The surface covered by this binder is built around a helical stretch that mixes charged and aromatic side chains, bordered by strands and by loops rich in tyrosine. It belongs to the bacterial vanillate O-demethylase oxidoreductase VanB, and the sequence used may be one domain of that protein. The binder is a nanobody. All structures and binding outcomes here were predicted by a model, and none was measured in an experiment.

Target sequence: MDNTEYSDRIERSVVIQASRGRVWRALTSAEEFGRWFGVDLKGQTFVAGQQTRGQTIYPGYEHMKFDVVVERIEAMDVFSFRWHPYAVDPTVDYSQEPATLVTFTLTEAPRNGTLLAVVESGFDHVPAHRRLEAFGMNSRAWEYQMNNIGQYIATYPGEQGRR

Starting nanobody: QLQLVESGGGLVQAGGSMRLSCAASGTISDYMMGWHRQAPGKQRELVARINNPVPHYDDSVKGRFTISRDNTKNTVYLQMNSLKVEDTAVYYCAAEKPRVPTFSGPFETYWGQGTQVTVSS

The two are predicted to dock like this:
């Protein structure tokens, strides 16, 4: 097993060879978000201040829910939500724990690309008995998911400014 | 059930170069592939990881080591240049992905048996 460094925050980034608008749609269209993230969010809309819920699309894991409260939607710039990291035990009510904050930001990158960064913060408030594991699992998961959104956009490059 | 077999280790003089290979028994395209090492008396530590196409390196090896992968051959490589005595360790190949390929869940991790790299002064 790796010696995972603990921190209050996870930071990961990827350069995507696509327009800022295309990347923004992949993040903030709930259906598209779900397609690369692996949850069913069809028919849903992210709304600041509101909860968004979905199930994983993988058989045998129906008990694992995507369950966030959207915080910021600042067009083409910042998308953020709060959730409970590594909330995988169906017998535990995670709603009583302080949430962590997931923040995506977009900036310009060379050759008309987009730098997508994700930061998950607030792990110091996750209960101590599960904090290190939750940090380690989500750190590896964000590394995996940054590849997923890049591959998703490469597969579905879309049209500039539409869809 | 993914099996990983490392090769290419051995004895090398400080300043020299060595290339490690890791052959997988199946498709690796969905995995974060990596190299870890364990020096005598120390914990296993990450050396390099690649999750298409961007590699990550531990600071101690950045600029000297290069990880690469060939998904058509199900093989991962570690090119090690400018080797130092401190690089002496057993090097392990790893393949990792979430058991649910979404946001969380335990990681499915497969390890090779390791290959010894010894850097002599």
């Amino acid at each position: 097993m790796d010696n995972t460094e603990y921190s209050d925050r996870i930071e990961r980034s990827v350069v995507i060879q696509a327009s800022r608008g295309r990347v923004w749609r992949a993040l903030t269209s709930a259906e598209e978000f779900g397609r690369w993230f692996g949850v069913d969010l069809k028919g849903q809309t992210f709304v600041a201040g509101q909860q968004t819920r979905g199930q994983t699309i993988y058989p045998g894991y129906e008990h694992m829910k995507f369950d966030v409260v959207v915080e910021r939607i600042e067009a083409m710039d910042v998308f953020s939500f709060r959730w409970h990291p590594y909330a995988v035990d169906p017998t535990v009510d995670y709603s009583q724990e302080p949430a962590t904050l997931v923040t995506f930001t977009l900036t310009e990158a060379p050759r008309n690309g987009t730098l997508l960064a994700v930061v998950e913060s607030g792990f110091d408030h996750v209960p101590a008995h599960r904090r290190l594991e939750a940090f380690g699992m989500n750190s590896r998961a964000w590394e995996y998911q940054m590849n997923n959104i890049g591959q998703y956009i490469a597969t579905y490059p879309g049209e500039q400014g539409r869809r | 059930q993914l099996q990983l077999v490392e090769s290419g280790g051995g004895l090398v003089q400080a300043g020299g170069s060595m290339r490690l290979s890791c052959a997988a028994s199946g498709t690796i395209s969905d995995y974060m592939m990596g190299w870890h090492r364990q020096a005598p008396g120390k914990q296993r530590e990450l050396v390099a990881r690649i999750n298409n196409p961007v590699p990550h390196y531990d600071d101690s090896v950045k600029g000297r080591f290069t990880i690469s992968r060939d998904n058509t051959k199900n093989t991962v490589y570690l090119q090690m240049n400018s080797l130092k005595v401190e690089d002496t360790a057993v090097y392990y190949c790893a393949a990792e992905k979430p058991r649910v390929p979404t946001f969380s869940g335990p990681f499915e991790t497969y390890w090779g048996q390791g290959t010894q790299v010894t850097v002599s002064s």

Residues are numbered sequentially along each chain, not by an antibody scheme. Each candidate was made from the best design so far, called the template, and compared with it. The first template was the starting nanobody, which the model could not place reliably on the target.

The first candidate carried T102V in CDR3, and predicted binding was essentially unchanged. Valine replaces threonine's hydroxyl with a methyl group, but neither design settled into a trustworthy pose, so there were no contacts to interpret. The template stayed.

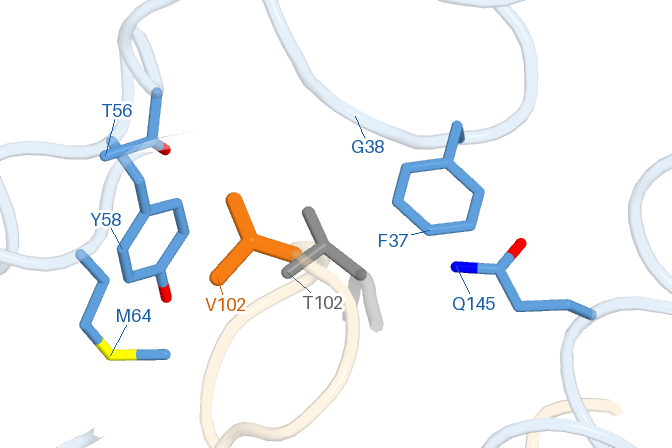
T102V with target F37, T56, Y58 and M64; in the close-ups the old side chain is gray, the new one orange and target residues blue. Throughout, dashed lines are the polar contacts of just the one model drawn; a bond that most other predictions lack is treated as absent in the text.

M32Y in CDR1, together with G105P in CDR3, came out behind in the prediction. One mutation added an aromatic ring and the other restricted the backbone, but with the pose still uncertain, no contact explained the loss.

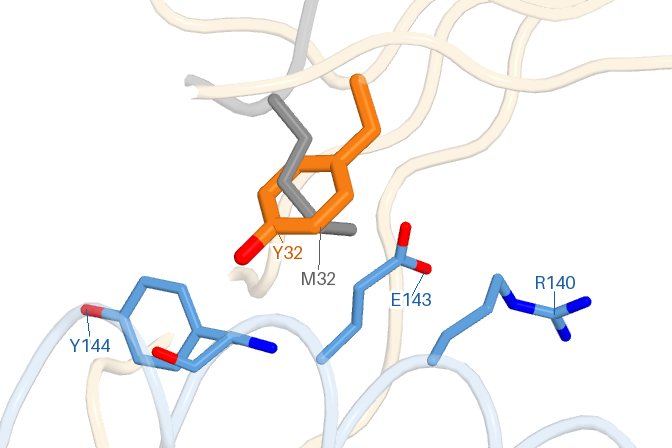
M32Y with target R140, E143 and Y144.

M32Y was then tried alone and gave a poorer predicted binder. Tyrosine was therefore unfavorable even without the proline, although the unresolved pose hid the reason. Methionine was retained.

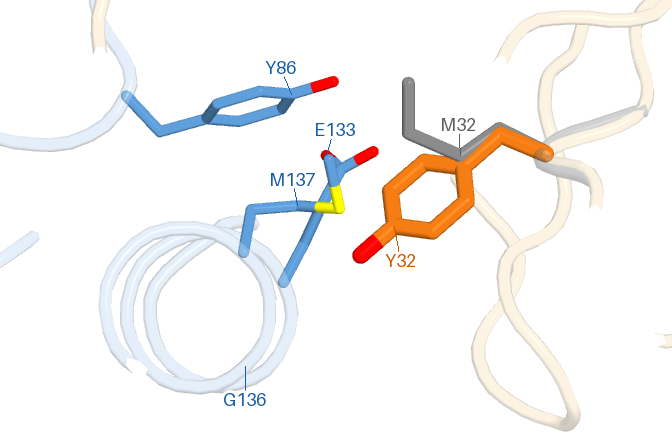
M32Y with target Y86, E133, G136 and M137, the old binder laid onto the new pose.

N52G in CDR2 and R99K in CDR3 were jointly predicted to boost binding. The nanobody now took a definite position, with its G52 grazing target N147 and its K99 just reaching target Y61. Such light contacts explain little. Glycine may have given CDR2 room or flexibility beside the helix, but neither mutation was tested alone. Both entered the template.

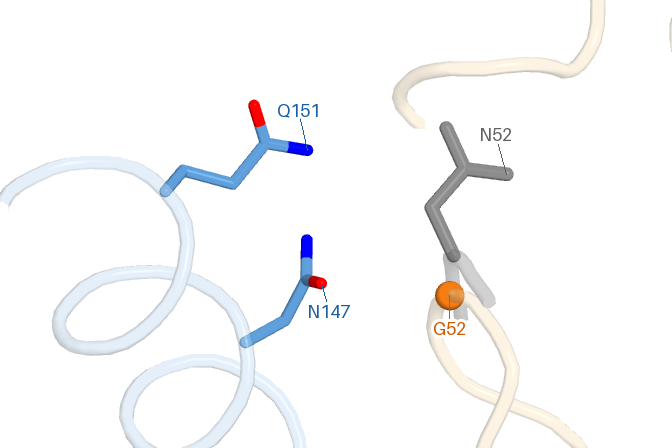
N52G with target N147 and Q151.

The CDR3 pair K99F and G105L came out far behind in the prediction. Binder K99 had brushed target Y61, while G105 lay lightly against target M64, Y86 and M137. With two bulky hydrophobic replacements, the pose became unreliable. Crowding or lost flexibility could account for this, and both mutations were dropped.

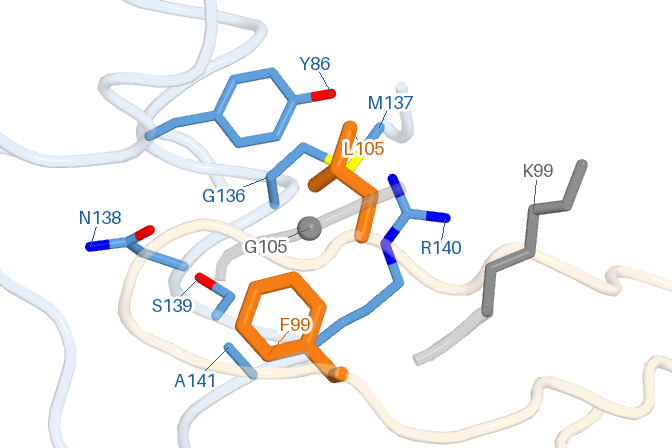
G105L and K99F with target Y86, M137, N138 and R140, the variant laid onto the earlier design's pose.

P53Q in CDR2 was predicted to diminish binding. The proline had made only glancing contact with target N147, yet the glutamine version could not be placed with confidence. Proline's rigidity may have helped organize the loop in this particular template, which was left as it was.

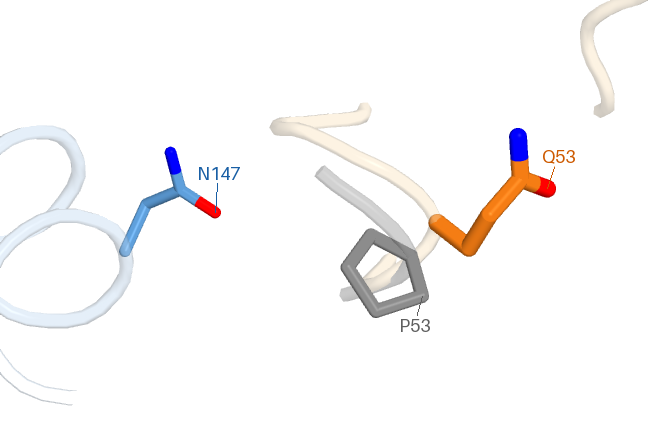
P53Q with target N147.

With F107W in CDR3, the candidate came out ahead in the prediction. Phenylalanine had rested against target R140 and A141, whereas tryptophan spanned R140 and Y144. Its larger ring plausibly suited a helix face offering both an arginine and an aromatic partner. Nearby, binder F103 left target F66 for N138, A141 and W142, and binder S104 lost a hydrogen bond to target N138. The benefit may thus have come partly from reseating a neighbor. W107 was carried forward.

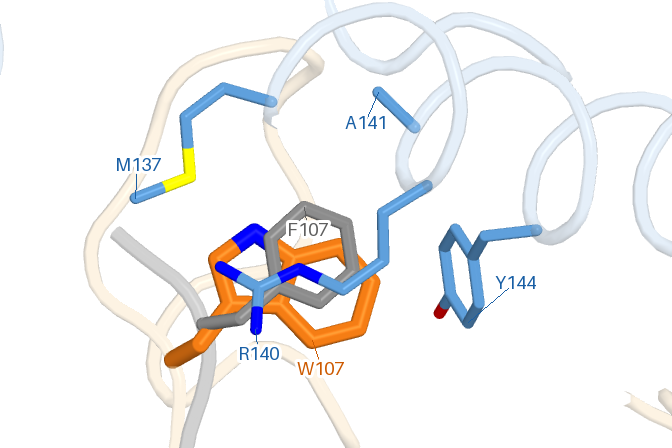
F107W with target M137, R140, A141 and Y144.

T102I made a far poorer predicted binder. Threonine had leaned on target Y58, but isoleucine met F37, G38 and V39, and the nanobody shifted. Binder M32 and R49 lost their packing against target R140, and binder N51 lost its hydrogen bond to the backbone of target Y144. New contacts with target E143 and Y144 apparently did not compensate. A side chain can find hydrophobic partners while disturbing the rest of an interface, and this one was not kept.

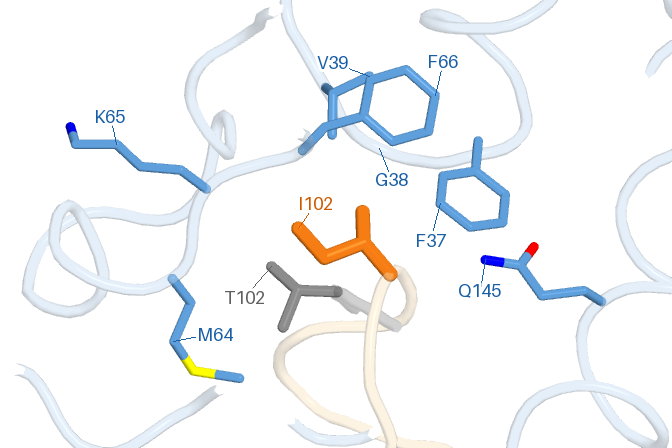
T102I with target F37, G38, V39 and M64.

Combining P53Q with T102V produced a far better predicted binder, which became the template. Binder position 102 traded target Y58 for T56, Y61 and M64. Binder Q53 had no persistent contact, where proline had skimmed target N147, and N51 again lost its bond to the target Y144 backbone.

Valine, nonpolar but smaller than isoleucine, may have fitted the target loops without displacing the nanobody. Still, the credit belongs to the pair: on earlier templates, T102V alone had been neutral and P53Q alone unfavorable. A mutation's effect can depend on the sequence around it.

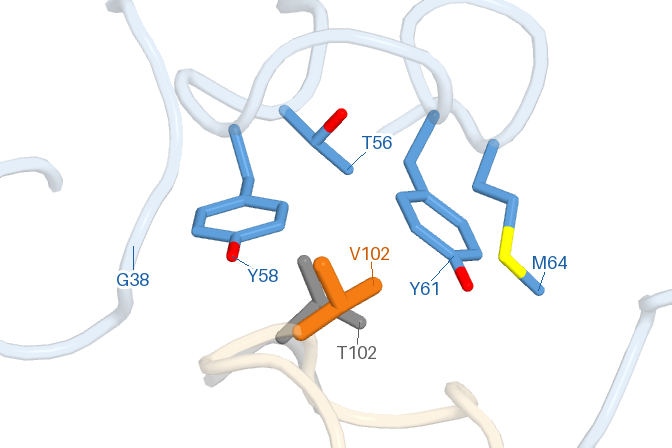
T102V with target T56, Y58, Y61 and M64.

S104Y in CDR3, with the reversal W107F, was predicted to diminish binding greatly. Serine had sat against target Y86, while tyrosine reached T56, M64 and K65 and hydrogen-bonded to the K65 backbone. Binder F107 gave up target Y144 for A141. The pose moved, separating binder R49 from its packing on target E143 and breaking a hydrogen bond between binder H56 and target R12. Either mutation could have driven this, and neither was retained.

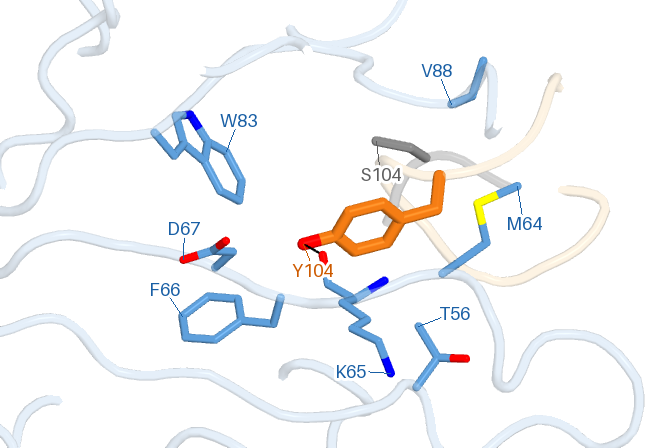
S104Y with target T56, M64, K65 and F66.

The candidate bearing M32D in CDR1 and F103I in CDR3 fell far behind in the prediction. Binder M32 had covered target R140, E143 and Y144, and F103 had filled a pocket of target F37, W83, N138, A141, W142 and Q145. Afterward, no dependable pose remained. Aspartate may have been repelled by E143, and isoleucine may have fitted the aromatic pocket poorly, but the effects could not be separated. The template was unchanged.

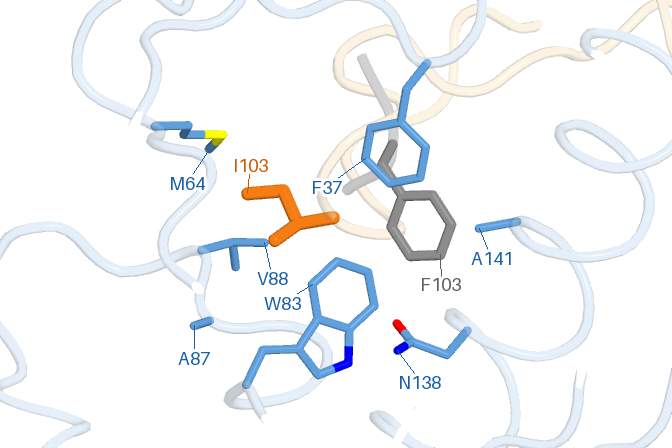
F103I with target F37, W83, N138 and A141.

P55I in CDR2 yielded a better predicted binder and was adopted. Neither proline nor isoleucine held a steady contact with the target, but the adjacent binder V54 gained packing against target V14, E143 and M146. The effect was probably indirect, with removal of the proline letting the loop present its neighbor more closely.

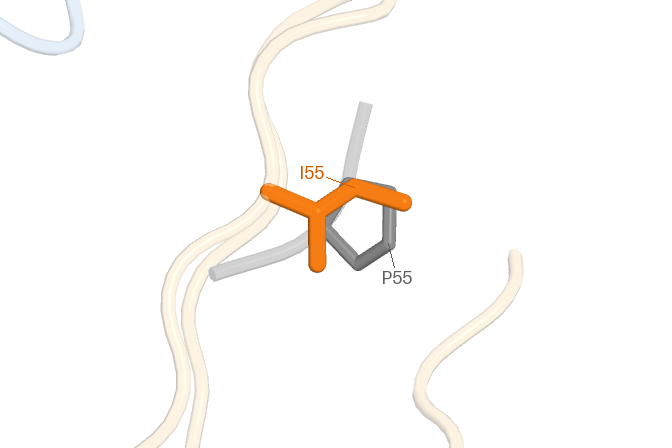
P55I, with no target residue close enough to be drawn.

P101V and F103V, both in CDR3, put the candidate far behind in the prediction. Binder V101 kept proline's contact with target Y58 and added Y144. V103 stayed in the pocket but no longer reached target W142 or Q145. Binder R49 and N51 also lost interactions with target E143, as did binder V102 with target M64. An underfilled pocket is a reasonable inference, though P101V may have contributed. Both were discarded.

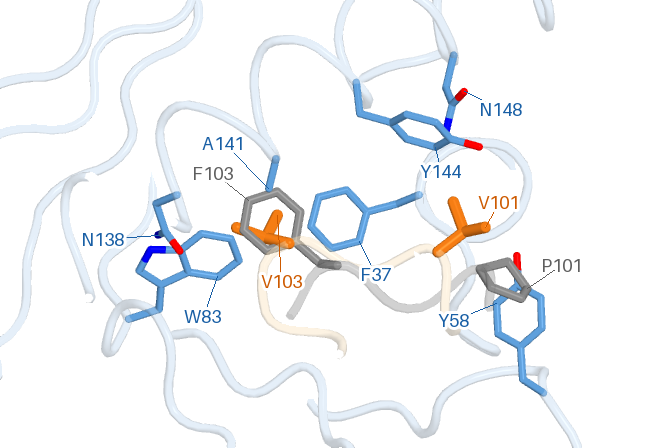
F103V and P101V with target F37, Y58, W83, A141 and Y144.

The CDR2 mutations G52M and H56D were predicted to diminish binding sharply. Binder G52 had lain just beside target N147, and H56 against target R12 and E143, but the candidate had no clear placement. Methionine may have lacked room, or aspartate may have been repelled by E143 despite the nearby arginine. The template stood.

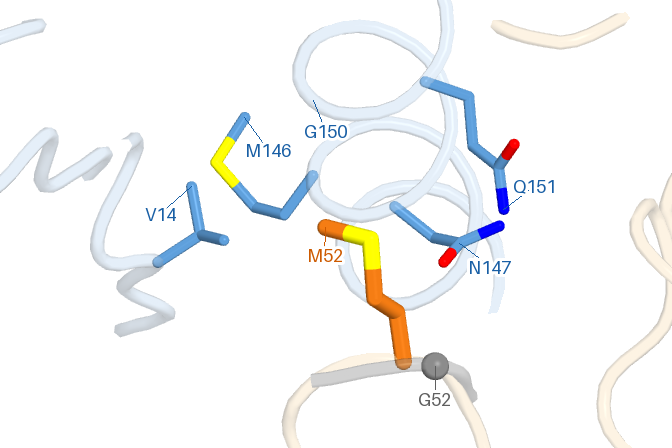
G52M with target V14, M146, N147 and Q151.

S104K came out about level in the prediction. Lysine kept serine's contact with target Y86, added M64, A87 and V88, and hydrogen-bonded to the backbones of K65 and A87. Elsewhere, binder P101 gained target Y144, while binder R49 lost packing on target E143. That loss, or the cost of immobilizing and desolvating lysine, may have offset the additions. More contacts did not mean better predicted binding, and serine stayed.

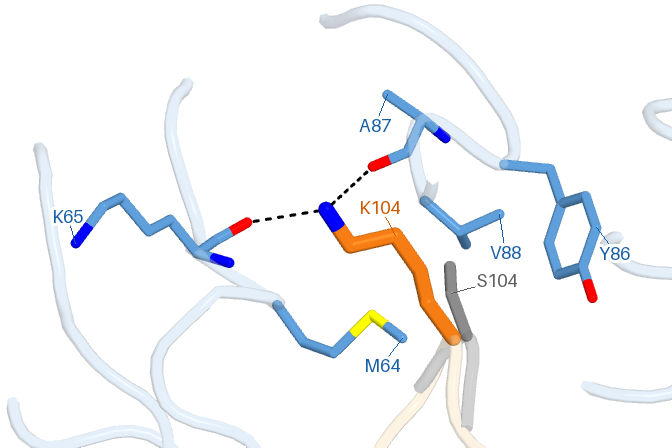
S104K with target M64, K65, Y86, A87 and V88.

The best design overall carried N52G, P53Q, P55I, R99K, T102V and F107W. It was a far better predicted binder than the start, with a confidently modelled interface.

Final sequence: QLQLVESGGGLVQAGGSMRLSCAASGTISDYMMGWHRQAPGKQRELVARINGQVIHYDDSVKGRFTISRDNTKNTVYLQMNSLKVEDTAVYYCAAEKPKVPVFSGPWETYWGQGTQVTVSS

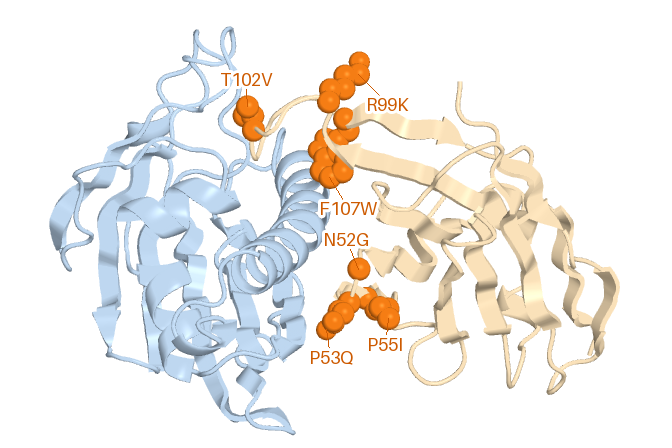
The final complex, with the target pale blue, the binder pale orange and side chains that differ from the start as orange spheres.

Against this target, the predictions favor a CDR3 with two large aromatics: F103 in the pocket lined by target F37, W83 and W142, and W107 across target R140 and Y144. Compact nonpolar residues at binder V100, P101, V102 and P106 cover the target loop around Y58 and Y61. Along the helix, binder M32 supplies packing, while E96 and R49 form salt bridges with target R140 and E143, respectively. In CDR2, the favored arrangement has N51 bonded to the target E143 backbone, glycine at 52, V54 against target V14 and M146, isoleucine rather than proline at 55, and H56 against target R12 and E143.

The predictions argue against tyrosine at binder position 32 and isoleucine at 102. With less certainty, because these mutations came in pairs, they also discourage shrinking F103, placing aspartate at 32 or 56, and putting bulky hydrophobic or aromatic residues at 52, 99, 104 or 105. They give little reason to add local contacts at the expense of the binder's hold on the target helix.